User: An arginine sits beside a run of leucines on my target, a bacterial TNase-like domain-containing protein. What does a minibinder need to fit there?

Target sequence: MFDTIRGSVSSVIDGDTFDMNISHVGNHNRYKYNSIERVRLADIDKPELNTISGQRSKLLLQLKLLSKEVRCLIQARDEYGRVVAKVHILN

Starting binder: NKKKKSEEEEEEEREIMRSLYSAALKAADKQAKDSNSKKSRKIAEEFKRELSRKYKRLISRGKSLESLVDVFERDFLKFLRRLKAAALQ

Co-folded model of the target and the binder:
Amino acid sequence: MFDTIRGSVSSVIDGDTFDMNISHVGNHNRYKYNSIERVRLADIDKPELNTISGQRSKLLLQLKLLSKEVRCLIQARDEYGRVVAKVHILN
Amino acid sequence: NKKKKSEEEEEEEREIMRSLYSAALKAADKQAKDSNSKKSRKIAEEFKRELSRKYKRLISRGKSLESLVDVFERDFLKFLRRLKAAALQ
Repeated sequence: MFDTIRGSVSSVIDGDTFDMNISHVGNHNRYKYNSIERVRLADIDKPELNTISGQRSKLLLQLKLLSKEVRCLIQARDEYGRVVAKVHILN
Repeated sequence: NKKKKSEEEEEEEREIMRSLYSAALKAADKQAKDSNSKKSRKIAEEFKRELSRKYKRLISRGKSLESLVDVFERDFLKFLRRLKAAALQ
């Protein structure tokens, strides 16, 4: 079972990484979560962001996610402490 | 040592610019639709008109992809702040 967290996207760092303000954490999660978490998008079968230049990919992620409420299905934390997750937009 | 772009590189860059412009217009429409108000639709239409004007100017003046990204990022963040301010009223 994957952990779940929800919150609002507050900033985009690069083409696959953003910060979110946590508003809700799931029950029986494996990890503990801060009020702000850095999320790295988990790979998807054909992630468009992997084929886009750094300048373009950051802007595309900003256009998709900024100010959105998201729910994240947490796969792991990586070696930098980032949350590696599958992301679903709620609004 | 100035770099020179090939015709293929220039065409690829313009295709990327067109794609980003399309994505920005779609993002504005979605933000207005999610806010679901007459004010948000007006703000989005103003943003799209100004973005179209700036995009055309950037293309006509041969500005770089980096310049387009800077302009679009700045304007989209401003647009989101306007939407948030309108929602609080």

Expert: That is the target's Arg56, followed by Leu59, Leu60, Leu63 and Leu66, with Lys68 beyond. The binder covers this strip with helices 1 and 3. All structures and outcomes here are model predictions, plausible but never measured. Each design mutates the baseline, the best binder so far, and is compared with it.

User: What does p.Leu20Phe do?

Expert: It causes a large predicted loss. Leu20, on helix 1, nestles against the target's Arg56, Leu59 and Leu60. With phenylalanine the binder has no reliable placement, perhaps because the ring is too bulky.

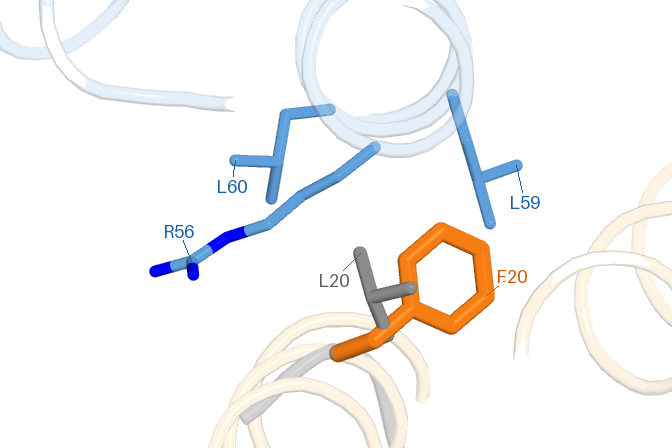
p.Leu20Phe overlaid on the baseline pose, with the old side chain gray, the new one orange, and target Arg56, Leu59 and Leu60 blue. Dashes in these pictures mark polar contacts in a single prediction; some don't hold up in repeat predictions, and the text doesn't count them.

User: And p.Phe76Leu?

Expert: It is far inferior by the score. Phe76, on helix 3, rests on target Leu63. Leucine is hydrophobic too, but may be too small to fill that space, and the docking becomes uncertain.

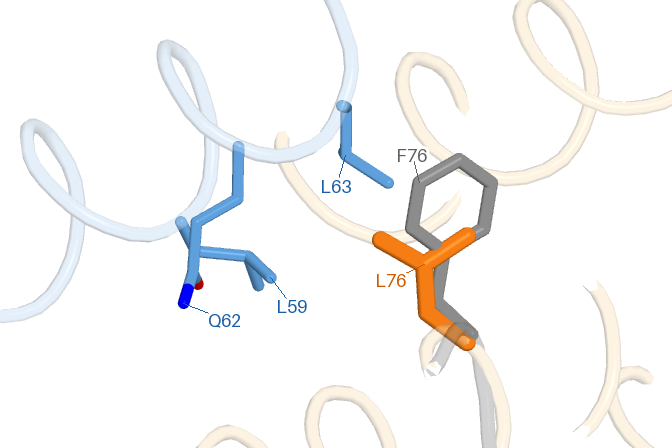
p.Phe76Leu overlaid on the baseline pose, near target Leu59, Gln62 and Leu63.

User: What about p.Leu20Phe/p.Asp34Phe/p.Leu80Ile?

Expert: A large predicted loss, with no dependable pose. The design removes Asp34's salt bridge to target Lys68 and reshapes Leu80, which meets target Leu66. Phe20 is damaging alone, so the others' share is unknown.

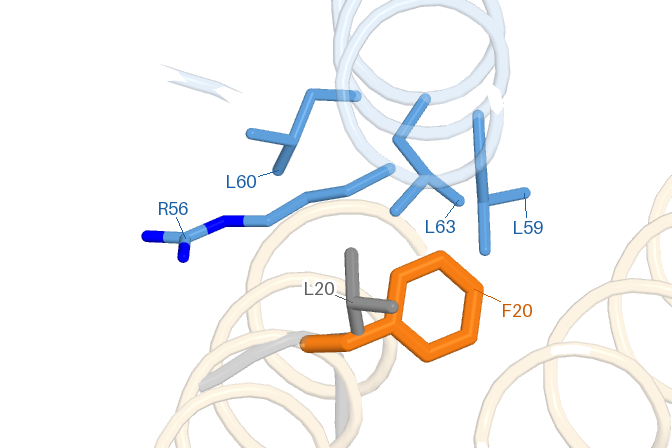
p.Leu20Phe overlaid on the baseline pose, near target Arg56, Leu59, Leu60 and Leu63.

User: How does p.Gln31Arg/p.Lys39Glu fare?

Expert: It is superior by the score and becomes the baseline. On helix 1, Gln31 hydrogen-bonds to the backbone of target Leu66. Arginine also reaches the target's Leu63 backbone and lies against Lys68, despite their like charges. Position 39, on helix 2, makes no lasting contact either way, so arginine's reach is the likelier cause, though it is not isolated.

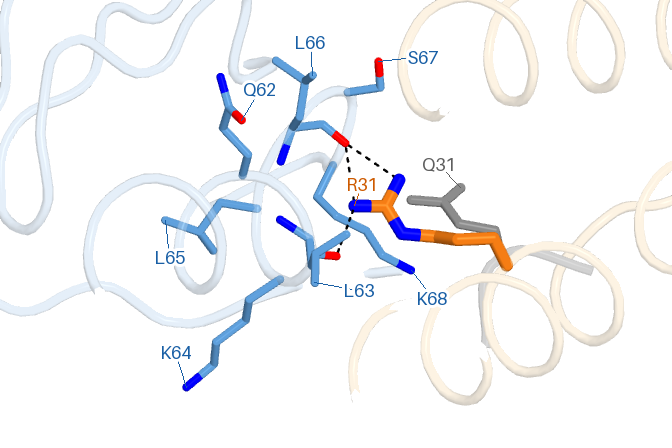
p.Gln31Arg beside target Leu63, Leu66 and Lys68.

User: And p.Leu77Arg?

Expert: A predicted gain, carried forward. On helix 3, arginine preserves leucine's contact with target Leu66 and adds a hydrogen bond to the backbone of target Ser10. Its greasy stem and polar tip apparently suit the edge of the strip.

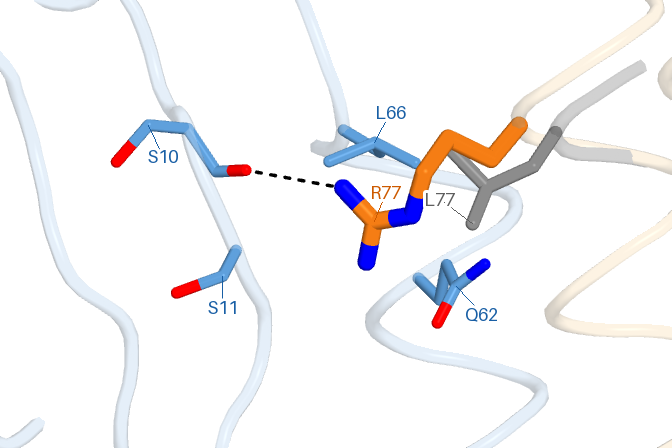
p.Leu77Arg with target Ser10 and Leu66.

User: What happens with p.Phe72Leu?

Expert: The design is inferior by the score. This helix 3 position still touches target Leu59, but binder Leu65, Val69 and Glu73 lose their packing against target Gln55, Leu59 and Gln62, respectively. The ring may help seat the whole helix.

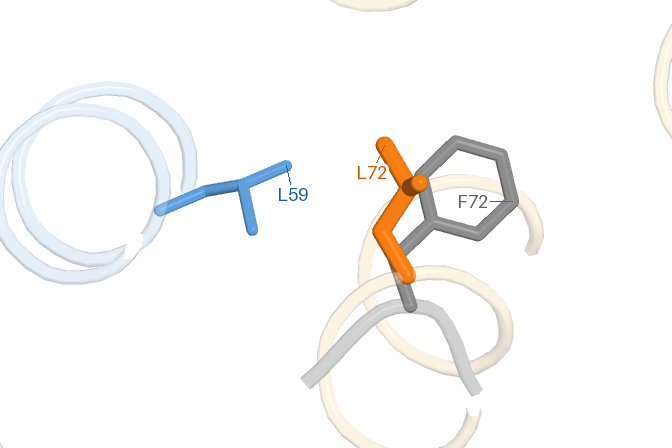
p.Phe72Leu against target Leu59.

User: And p.Glu13His/p.Leu20Asn/p.Glu73Asn?

Expert: The predicted loss is large. Polar Asn20 keeps target Leu59 but lets go of Arg56 and Leu60, while Asn73 forfeits a salt bridge to target Lys58. Position 13 only grazes target Ile52 either way, and Arg77's bond to target Ser10 disappears. Lost packing and charge pairing may both contribute.

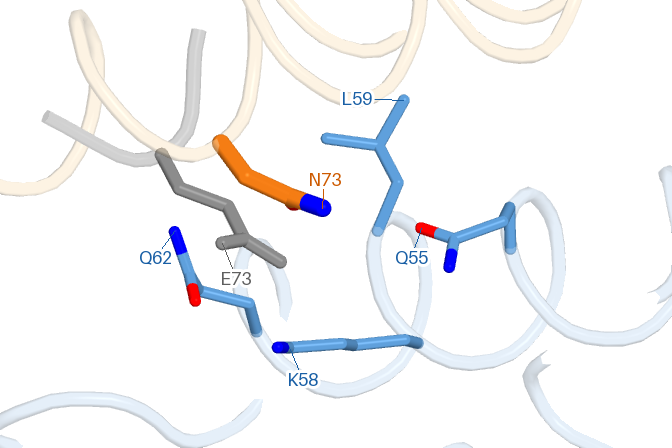
p.Glu73Asn near target Lys58, Leu59 and Gln62.

User: What about p.Phe76Glu?

Expert: It is far inferior by the score, and no convincing complex forms. The baseline's ring lies against target Gln62 and Leu63, where burying a carboxylate is probably costly.

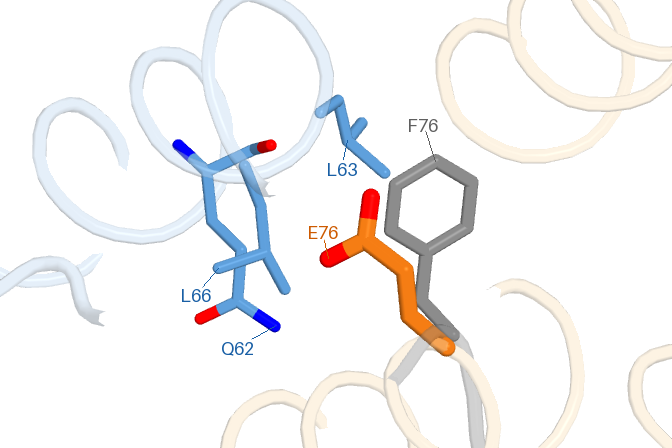
p.Phe76Glu overlaid on the baseline pose, near target Gln62, Leu63 and Leu66.

User: How about p.Ile16Leu/p.Glu66Asp?

Expert: This gives a predicted loss. Ile16, on helix 1, touches target Ile52 and Arg56, whereas leucine retains only Arg56. On helix 3, the shorter Asp66 scarcely reaches target Gln55, which glutamate lies against. Arg31 gains a bond to target Gln62's backbone, but Arg77 loses its own to target Ser10.

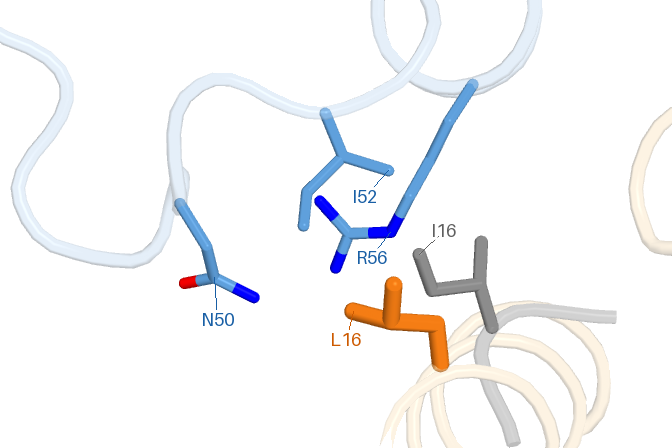
p.Ile16Leu near target Asn50, Ile52 and Arg56.

User: And p.Arg31His/p.Asp34Gly/p.Arg77Gly?

Expert: By the score, it is far inferior. The arginines' hydrogen bonds to the target backbone vanish, as does Asp34's salt bridge to target Lys68. The replacements make glancing contact at most, and glycine may also loosen the helices.

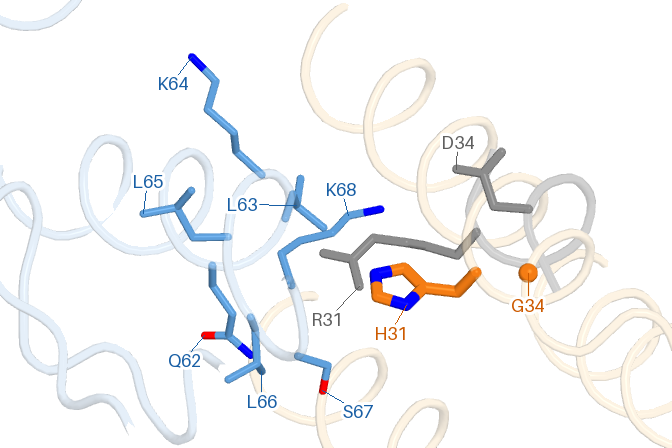
p.Arg31His/p.Asp34Gly beside target Leu66, Ser67 and Lys68.

User: What does p.Asp34Asn/p.Leu80Lys do?

Expert: It brings a large predicted loss and an unsettled pose. Asparagine removes the charge that pairs with target Lys68, while lysine puts a charge where helix 3 covers target Leu66. Either could be responsible.

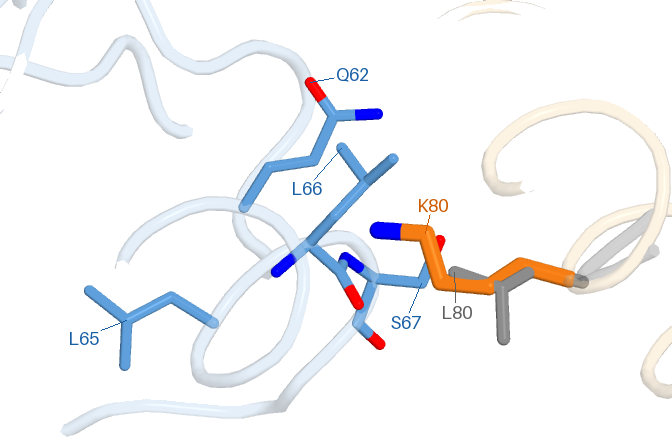
p.Leu80Lys overlaid on the baseline pose, near target Leu65 and Leu66.

User: And p.Arg31Val?

Expert: Far inferior by the score, with no trustworthy placement. In the baseline, Arg31 bonds to the backbone of target Leu63, Lys64 and Leu66. Valine's short side chain cannot donate hydrogen bonds, which likely explains the result.

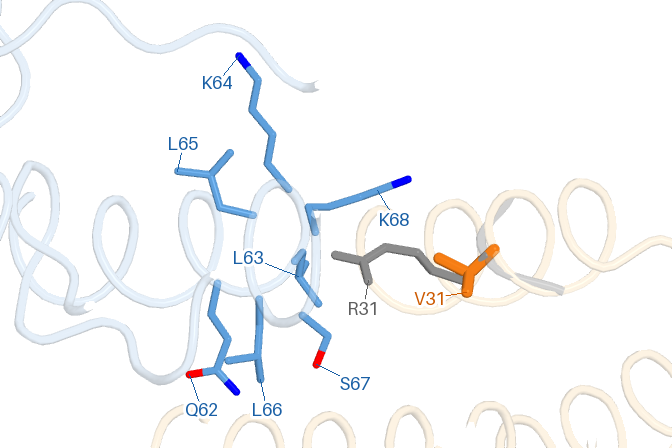
p.Arg31Val overlaid on the baseline pose, near target Leu63, Lys64 and Leu66.

User: What about p.Leu20Met/p.Phe72Asp/p.Leu80Ala?

Expert: A large predicted loss follows, and the docking is uncertain. The original residues cover much of the target's leucine strip. Aspartate beside target Leu59 and a small alanine beside target Leu66 are plausible causes, but methionine cannot be judged separately.

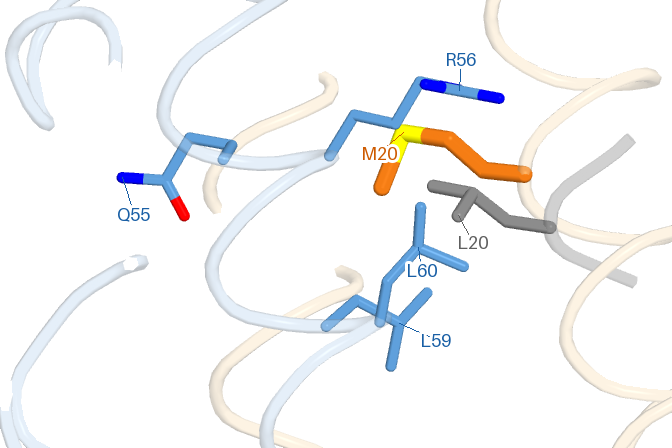
p.Leu20Met near target Arg56, Leu59 and Leu60.

User: How does p.Ile16Val/p.Glu66Ala/p.Ser67Val fare?

Expert: It is superior by the score, and all three mutations join the baseline. Val16 keeps target Ile52 and Arg56, Ala66 only brushes target Gln55, and binder position 67 stays off the interface. Binder Glu12 now meets target Ile52, while Glu73 loses its bridge to target Lys58. These contacts don't clearly explain the gain.

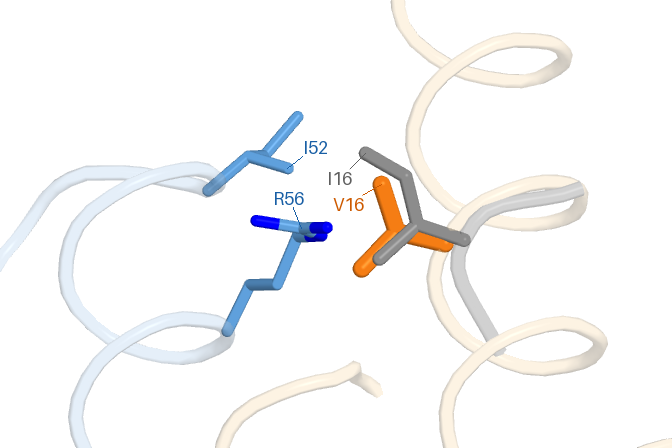
p.Ile16Val against target Ile52 and Arg56.

User: And p.Val16Thr/p.Asp34Gln/p.Phe72Leu?

Expert: That is a predicted loss. The more polar Thr16 loses target Ile52, as does binder Glu12. Gln34 trades the salt bridge to target Lys68 for a hydrogen bond. Leu72 still touches target Leu59, but is unfavorable alone in an earlier baseline, so the cause may be shared.

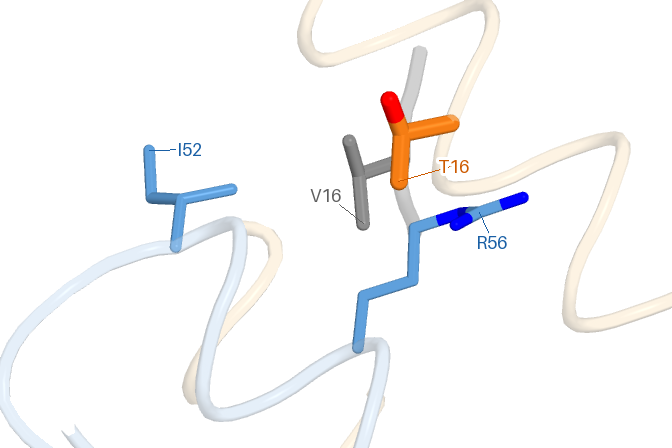
p.Val16Thr near target Ile52 and Arg56.

User: What about p.Ser19Glu/p.Asp34Glu/p.Lys38Glu?

Expert: The score is essentially unchanged, so the baseline stays. On helix 1, Ser19 has no lasting contact, whereas glutamate forms a salt bridge with target Arg56. Glu34 preserves the bridge to target Lys68, Glu73 regains its bridge to target Lys58, and position 38 remains uninvolved. The added pairs bring no evident benefit.

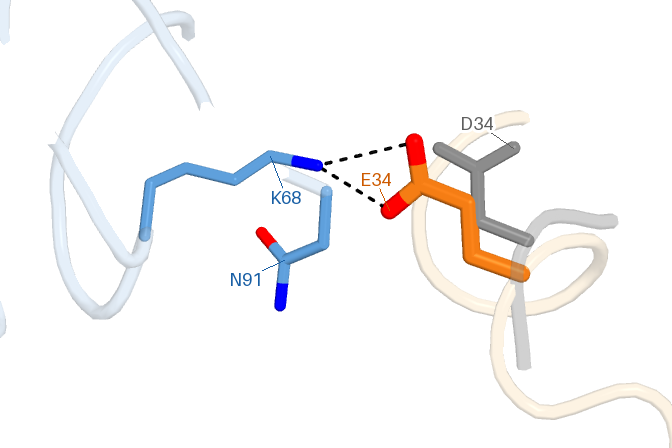
p.Asp34Glu with target Lys68 and Asn91.

User: And p.Ser19Glu/p.Ser37Thr?

Expert: It is about level by the score and is not kept. Glu19 again pairs with target Arg56, while loop position 37 makes no steady contact. The bridge may only repay the cost of shedding water.

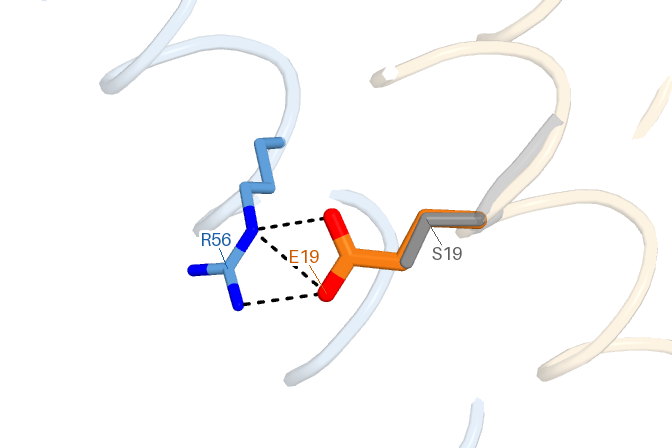
p.Ser19Glu beside target Arg56.

User: How about p.Leu20Asn/p.Arg31Ile?

Expert: The predicted loss is large, with no reliable pose. Asparagine puts a polar group against target Leu59 and Leu60, and isoleucine cannot supply arginine's bonds to the target backbone. Both probably hurt.

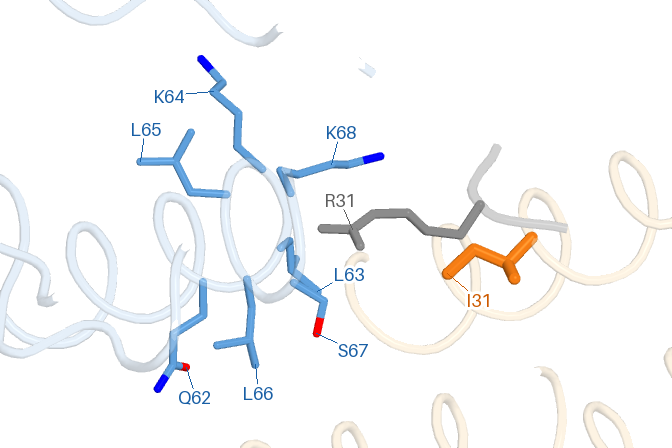
p.Arg31Ile near target Leu63, Lys64, Leu66 and Lys68.

User: Which design is best overall?

Expert: The one carrying p.Ile16Val/p.Gln31Arg/p.Lys39Glu/p.Glu66Ala/p.Ser67Val/p.Leu77Arg. It is far superior to the start by the score, and its interface is confidently predicted.

Its sequence: NKKKKSEEEEEEEREVMRSLYSAALKAADKRAKDSNSKESRKIAEEFKRELSRKYKRLISRGKSLAVLVDVFERDFRKFLRRLKAAALQ

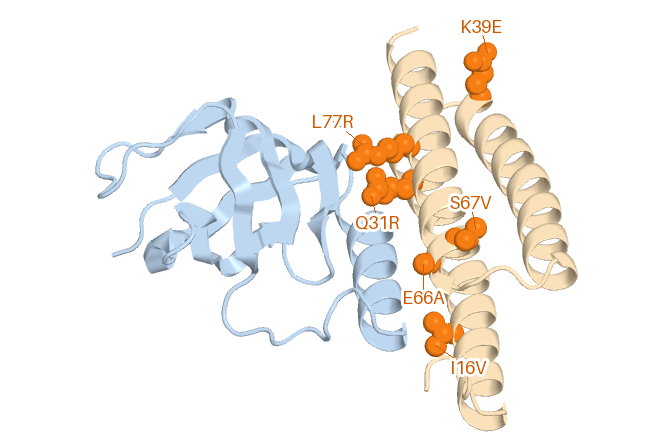
The final complex, with the target pale blue, the binder pale orange and the mutated side chains as orange spheres.

User: So what does this target want from a binder?

Expert: The predictions favor closely fitted hydrophobic cover for the target's leucines: binder Leu20 on Leu59 and Leu60, Phe72 on Leu59, Phe76 on Leu63, and probably Leu80 on Leu66. At binder position 16, valine or isoleucine maintains contact with target Ile52.

Around that core, they favor arginines at binder positions 31 and 77 that reach the target backbone, and an acidic residue at 34 facing target Lys68, though 34 never changes alone.

They disfavor a bulky ring at 20, leucine in place of either phenylalanine, charge in the hydrophobic core, and short side chains at 31. Asparagine at 20 also looks unsuitable, and an extra salt bridge to target Arg56 offers no predicted gain.